The target was SigE from Symmachiella, an ECF sigma factor, one of the proteins that direct bacterial RNA polymerase to particular promoters. Its site was a mostly helical surface of leucines, alanines and aromatic rings, bordered by basic side chains.

Target sequence: MPDWDALVREHGPAVLRIAVRILGGLPDAEDVTQDVFCEAWQIQASQQVANWPGLLRRLAVLRSLDKLRRRRSHAPLTEDHLVDTAEAPHDRMLARELADRLRGCLCQLPEQQAAVFSLFYFEHLNREEIATTLGTTVGAVSTAHSKARRNLKTALTETLQEPNCDQR

Starting minibinder, 69 residues: MSIAELFADNDLMLLFAVADVLYDGGGPSGEPSPPVERVFRLIERYQRYVDPDGYSARERIRREFARLR

This is the structural model for those sequences.
């Protein structure tokens, strides 16, 4: 029987990290983190949890992707391109924009592909760990990973050819 | 880990993912394509901007790229 306060203290930072990576902002990520622990509490009340890090990681990814898709129904946010006096101001803006383009492409993937991609690149899990986390086979993970990479390569290549990428 | 460090690490992870997705094996000579090379240079410059006293950007880029393959 886990000490709930200790479990939240131990895993809360990891859940928040996952949510920030997928959502790109702290307020939405804090909301997802609360939702993840609420859902995990309800699950443990009705069934035995054998793998807390796996369950919490799975929920963090899935709930973050859900919120990302819902947020996409808003108008996209575009930062101003004004000159910044800090070191490498254009590099910071370019890095954020490219990261946001990846987020935009990620939310268009089928759920299993997006989840496998997120666990592989953001959580550094190998195929066996991902299969365990998602409750599927290594073969299904390998297939989803290959499809995600193919779909994202196509989408990112098209995005990088847009006019804002043609500037001087 | 501070909030600032969390956001800096977050953007870098997404950029590494972009570089890996776009990587096509480097063609016959093993060199990355121009789009992939531009992403590598951006990662290197951004890492130095965010953590100028931190780890070598070149070595971190090489290590993360090898891991993602």
């Amino acid at each position: 029987m886990p000490d709930w306060d200790a479990l939240v203290r131990e895993h809360g930072p990891a859940v928040l990290r996952i949510a920030v990576r997928i959502l790109g902002g702290l307020p939405d990520a804090e909301d997802v983190t609360q939702d993840v622990f609420c859902e995990a509490w309800q699950i443990q009340a009705s069934q035995q949890v054998a793998n807390w890090p796996g369950l919490l990681r799975r929920l963090a990814v899935l709930r973050s992707l859900d919120k990302l898709r819902r947020r996409r129904s808003h108008a996209p946010l575009t930062e101003d391109h004004l000159v910044d006096t800090a070191e490498a101001p254009h590099d910071r803006m370019l890095a954020r924009e490219l990261a946001d383009r990846l987020r935009g492409c990620l939310c268009q993937l089928p759920e299993q592909q997006a989840a496998v991609f997120s666990l592989f690149y953001f959580e550094h899990l190998n195929r066996e760990e991902i299969a365990t986390t998602l409750g599927t086979t290594v073969g299904a993970v390998s297939t989803a990973h290959s499809k995600a990479r193919r779909n994202l390569k196509t989408a990112l290549t098209e995005t990088l050819q847009e006019p804002n990428c043609d500037q001087r | 880990m501070s909030i600032a460090e969390l956001f800096a690490d977050n953007d870098l992870m997404l950029l590494f993912a972009v570089a890996d997705v776009l990587y096509d094996g480097g063609g016959p000579s093993g060199e990355p394509s121009p789009p992939v090379e531009r992403v590598f240079r951006l990662i290197e410059r951004y890492q130095r901007y965010v953590d100028p006293d931190g780890y070598s950007a070149r070595e971190r880029i090489r290590r993360e790229f090898a891991r993602l393959r």

The binder's first helix made most of the contacts, while the second lay near target D91 and L94 and the third near target F120 and H124. All structures and outcomes here were computed, and none was tested by experiment.

Trial 1 made L15E/D20V/L68M. Binder L15 had rested on target A95 and L98, D20 had bonded to target Y121 and R149, and L68 had touched target F120 and Y121. The set was predicted to impair binding severely, and no reliable complex emerged. Burying a charge at position 15 was a plausible cause, though not an isolated one.

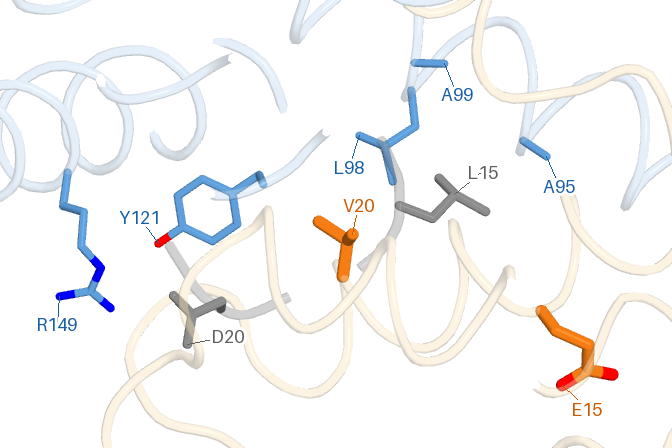
D20V and L15E overlaid on the earlier design's pose, with old side chains gray, new ones orange, and target A95, L98, Y121 and R149 blue. The close-ups each come from a single predicted structure, whose polar contacts are dashed; a bond that most other predictions lack is treated as absent in the text.

Trial 2 applied F7E/D9E/E64Q to the starting design. Binder F7 had lain against target V20, G25 and L26, D9 had paired with target R21, and E64 had no lasting partner. These mutations were predicted to improve binding and became the working design. E7 formed a salt bridge with target R96, Q64 reached target Y121, and E9 disengaged. The new charge pair may have outweighed the lost contacts.

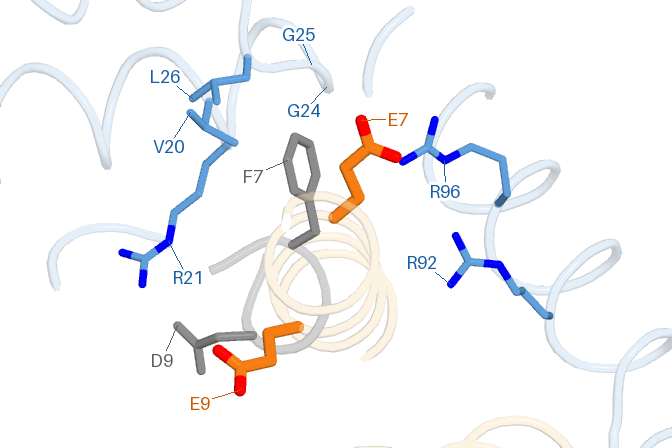
F7E and D9E with target V20, R21, L26 and R96.

In trial 3, L15W/L22M replaced the binder leucines that met target A95 and L98, and target K153, respectively. The predicted harm was large, and the binder could not be placed with confidence. Tryptophan was perhaps too bulky for position 15.

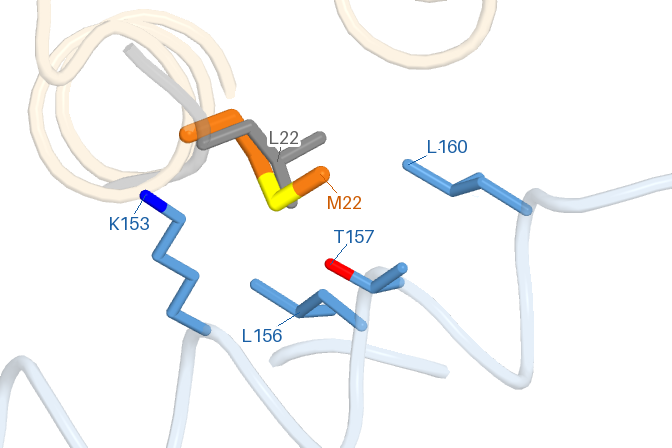
L22M with target K153, L156 and L160.

Trial 4, D11T/D20V, removed two binder acids: D11 had paired with target R96 and R103, and D20 with target R149 while hydrogen bonding to Y121. It was predicted to be helpful, and both mutations joined the working design. T11 settled against target A95 and R96, while binder V20 retained contact with target Y121 and a backbone hydrogen bond to R149. Salt bridges may not repay the cost of stripping water from an acid beside a hydrophobic patch. In hindsight, D20V was an unlikely sole cause of trial 1's result.

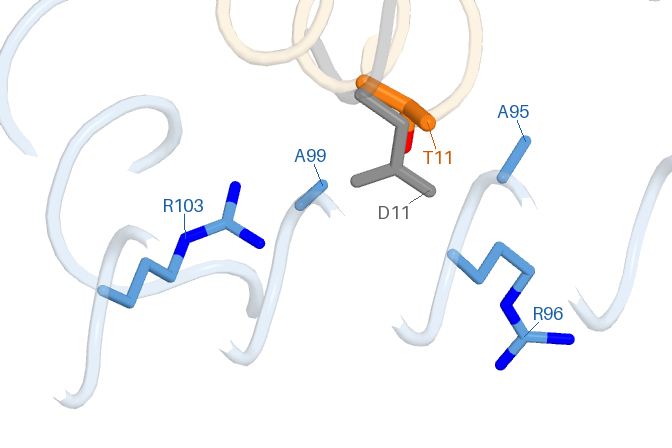
D11T with target A95, R96 and R103.

Trial 5 tested M13F/V18I. Binder M13 had touched target R21 and F122, and V18 had sat among target L98, L102 and L156. The pair was predicted to impair binding and was dropped. Both residues kept their partners and F13 added target H124, so the contacts offered no clear explanation, although binder N10 shifted its hydrogen bonding to the target backbone.

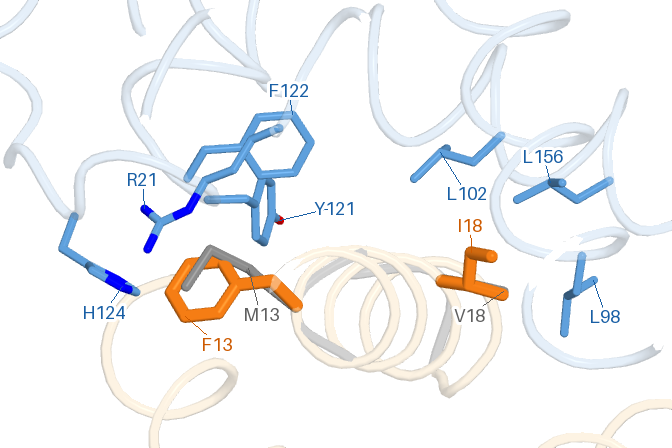
M13F and V18I with target R21, L98, L102, F122, H124 and L156.

Trial 6 introduced L6T/L68N. Binder L6 had touched target V20, while L68 had met target F120 and R149 and made a backbone hydrogen bond to R127. Predicted binding weakened, so both leucines stayed. T6 lost contact, and N68 left target F120 while hydrogen bonding to target Y121. The polar gain apparently did not replace the nonpolar packing.

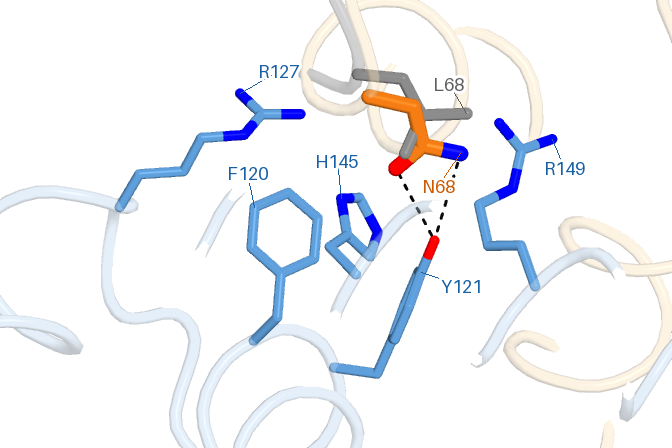
L68N with target F120, Y121, R127, H145 and R149.

Trial 7 combined V21F/D24E. Binder V21 had nestled against target F117, L152 and K153, and D24, in the following loop, had paired with that lysine. This was predicted to be very harmful, leaving no dependable binding arrangement. A ring may have overfilled the valine's space, though the longer acid could also have contributed.

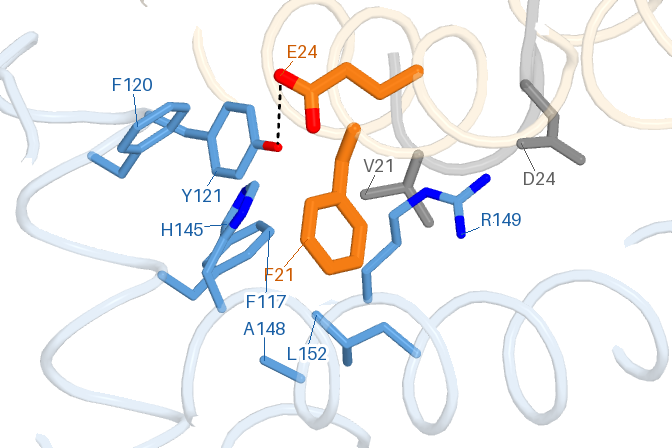
V21F and D24E with target F117, Y121, R149 and L152.

Trial 8, T11D/V21Y, restored the acid where binder T11 touched target A95 and R96, and again replaced the valine facing target F117, L152 and K153. Binding was predicted to suffer greatly, and the binder's placement was uncertain. Since earlier designs had accommodated D11, suspicion fell on the large tyrosine.

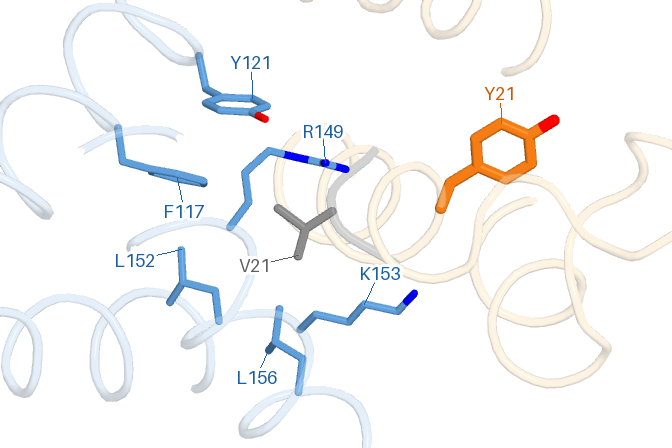
V21Y overlaid on the earlier design's pose, with target F117, L152 and K153.

Trial 9 brought I3M/D24Q/R38K. Binder I3 had touched target L26, D24 had paired with target K153, and R38 in the second helix had grazed target L160. The trio was predicted to be harmful and was set aside. M3 kept its partner, K38 had none, and Q24 hydrogen bonded to target R149. A neutral amide probably suited this basic edge less well than an acid.

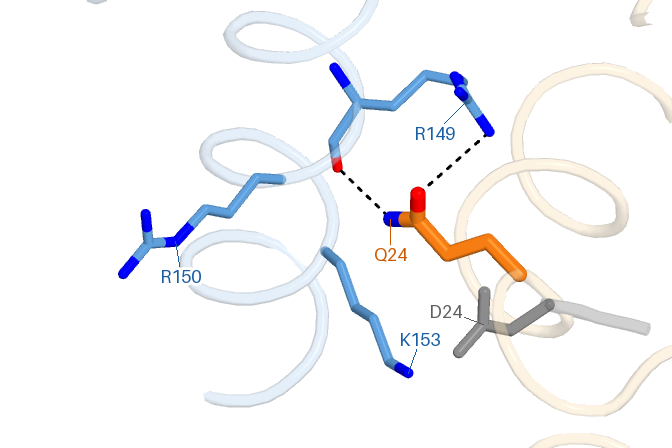
D24Q with target R149, R150 and K153.

In trial 10, L14F/L68R changed a binder leucine enclosed by target A99, L102, R103 and F122, and another beside target F120, R127 and R149. It was predicted to impair binding sharply. F14 kept its neighbors and added target R21, but R68 held only target F120, and binder D24 lost its salt bridge. Crowding at position 14 or a positive charge near target arginines could have been responsible.

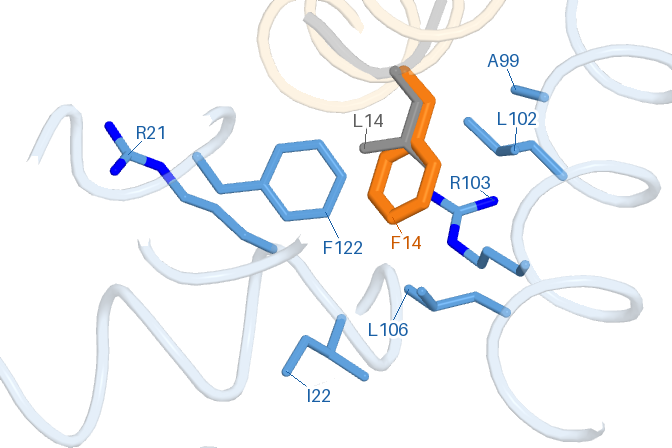
L14F with target R21, A99, L102, R103 and F122.

Trial 11 made E7R/L14I/V18I. Binder E7 had paired with target R96, while L14 and V18 had shared the hydrophobic surface around target L102. A large loss of binding was predicted. R7 moved to target H81, I14 lost target R103 and F122, and I18 kept its partners. Both the charge reversal and the altered branching at position 14 were credible causes.

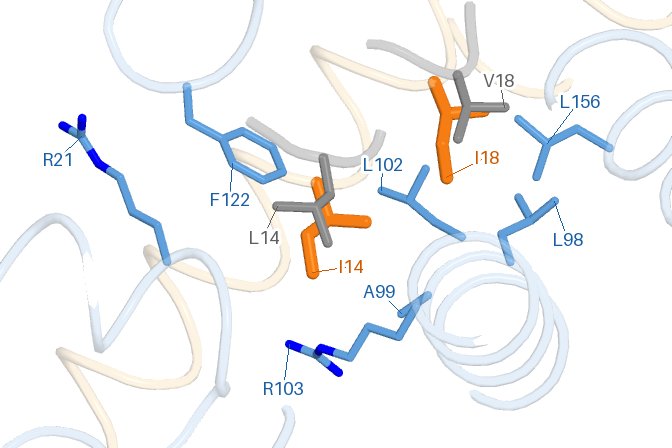
L14I and V18I with target L98, L102, R103, F122 and L156.

Trial 12 turned to the second and third helices with L42I/R67F. Binder L42 had touched target D91 and L94, and R67 had hydrogen bonded to the backbone of target F120, H124 and L125. The mutations were predicted to impair binding and were not kept. I42 traded target D91 for A95, and F67 merely leaned on target F120. Phenylalanine's side chain cannot donate hydrogen bonds, which likely mattered.

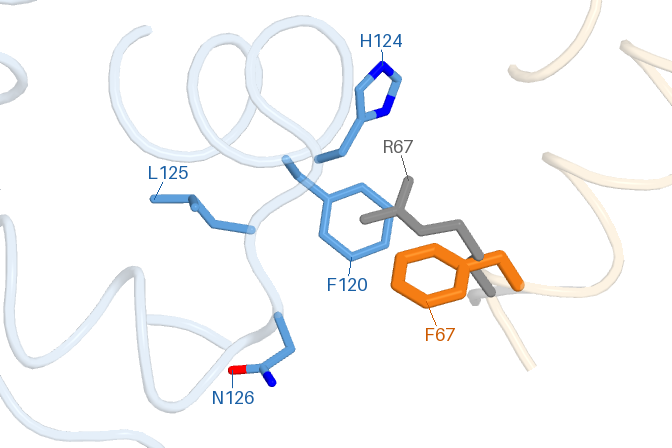
R67F with target F120, H124 and L125.

Trial 13 paired V21F/L22T, where binder V21 had faced target F117, L152 and K153, and L22 had covered target L156 and L160. This was predicted to be strongly harmful. F21 gained target Y121 and R149 but left K153, T22 lost target L160, and binder D24's salt bridge broke. A ring at position 21 again seemed to disturb its surroundings, though the smaller, polar threonine may have shared the blame.

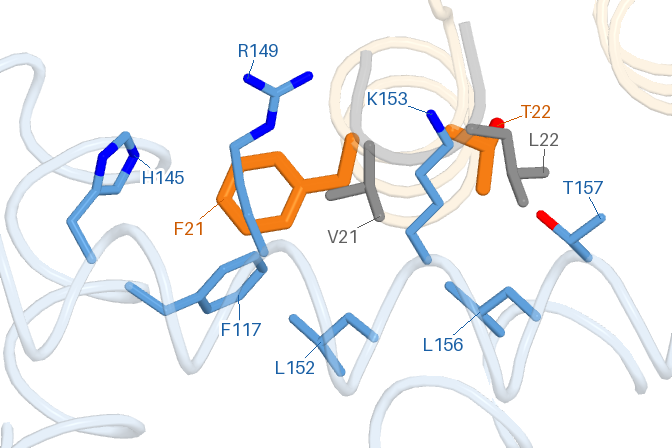
V21F and L22T with target F117, R149, L152, K153 and L156.

Trial 14, I3R/L15P/L22M, altered binder residues that had touched target L26, target A95 and L98, and target L156 and L160, respectively. Predicted binding fell steeply, with no trustworthy model of the complex. Proline lacks the backbone hydrogen a helix needs, making P15 the likeliest culprit.

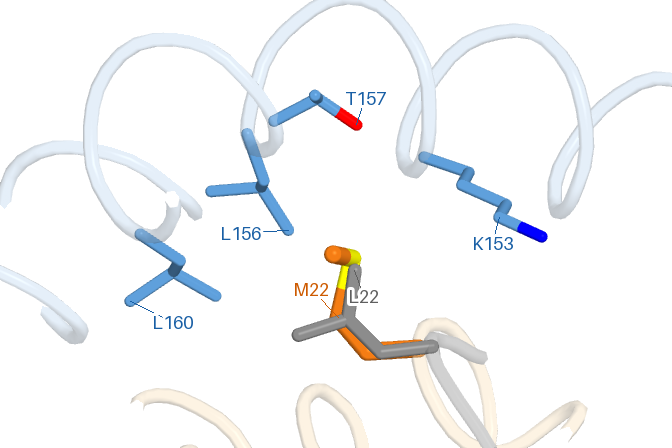
L22M with target L156, T157 and L160.

Trial 15 tested L14D/V18W. Binder L14 had contacted target A99, L102, R103 and F122, and V18 had contacted target L98, L102 and L156. The pair was predicted to impair binding greatly. D14 formed a salt bridge with target R103 but lost F122, and W18 extended to target T159 and L160. Binder M13, A17 and L22 each lost a packing contact, suggesting that buried charge, extra bulk or both had unsettled the helix.

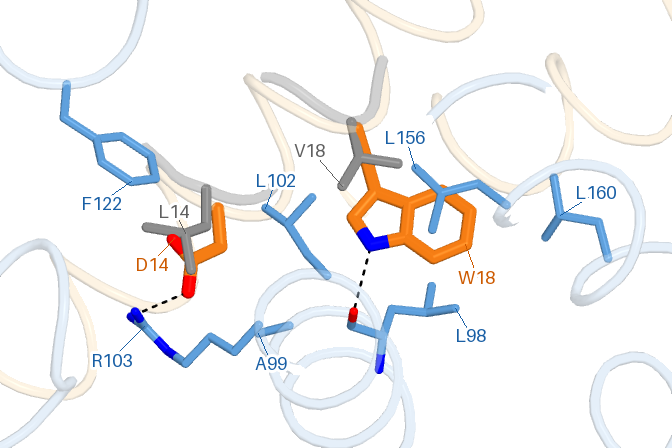
L14D and V18W with target L98, L102, R103, F122 and L160.

Trial 16 made N10D/L68A. Binder N10 had hydrogen bonded to target R21, and L68 had lain against target F120 and R149. The mutations were predicted to improve binding and entered the working design. D10 formed salt bridges with target R17 and R21, while A68 touched target F120 and Y121 and kept the backbone hydrogen bond to R127. Better charge matching was a likely reason, although alanine's compact fit could also have helped.

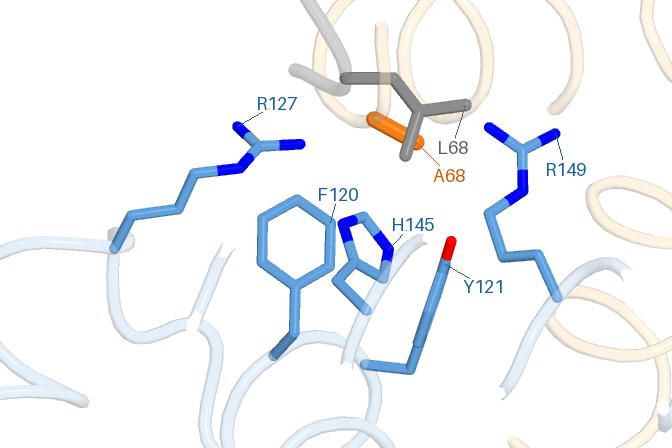
L68A with target F120, Y121, R127 and R149.

This working design was the best overall. It carried F7E/D9E/N10D/D11T/D20V/E64Q/L68A, had a confidently modelled interface, and was predicted to bind far better than the start.

Final sequence: MSIAELEAEDTLMLLFAVAVVLYDGGGPSGEPSPPVERVFRLIERYQRYVDPDGYSARERIRRQFARAR

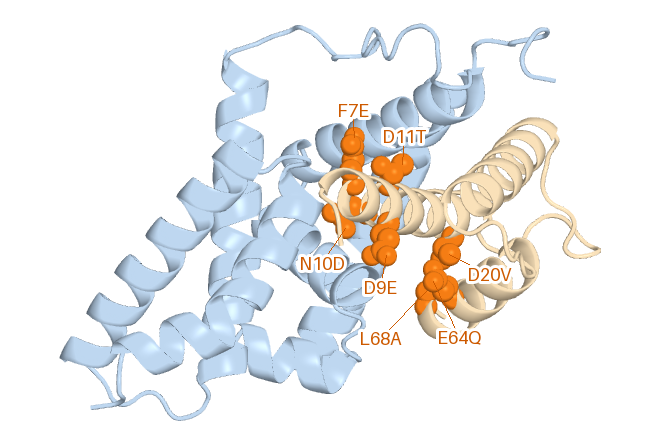
The whole final complex, with the target pale blue, the binder pale orange, and side chains that differ from the start as orange spheres.

Taken together, the predictions favored a first helix with modest aliphatic side chains along its buried face: binder L14 against target L102 and F122, L15 against target A95 and L98, V18 among the target leucines, V21 by target F117 and L152, and L22 on target L156 and L160. Around this core, they favored acids at binder positions 7, 10 and 24, facing target R96, R17 and R21, and R149 and K153, respectively, but uncharged threonine and valine at positions 11 and 20. In the third helix, they favored arginine at 67 for bonding to the target backbone and a small nonpolar residue at 68.

Because mutations always came in groups, each preference remained an inference. The predictions argued most consistently against aromatic bulk at binder positions 14, 15, 18 and 21, and also against charge or proline in that core and against losing the acids at its rim. Extra contacts from a larger side chain were no assurance of better predicted binding.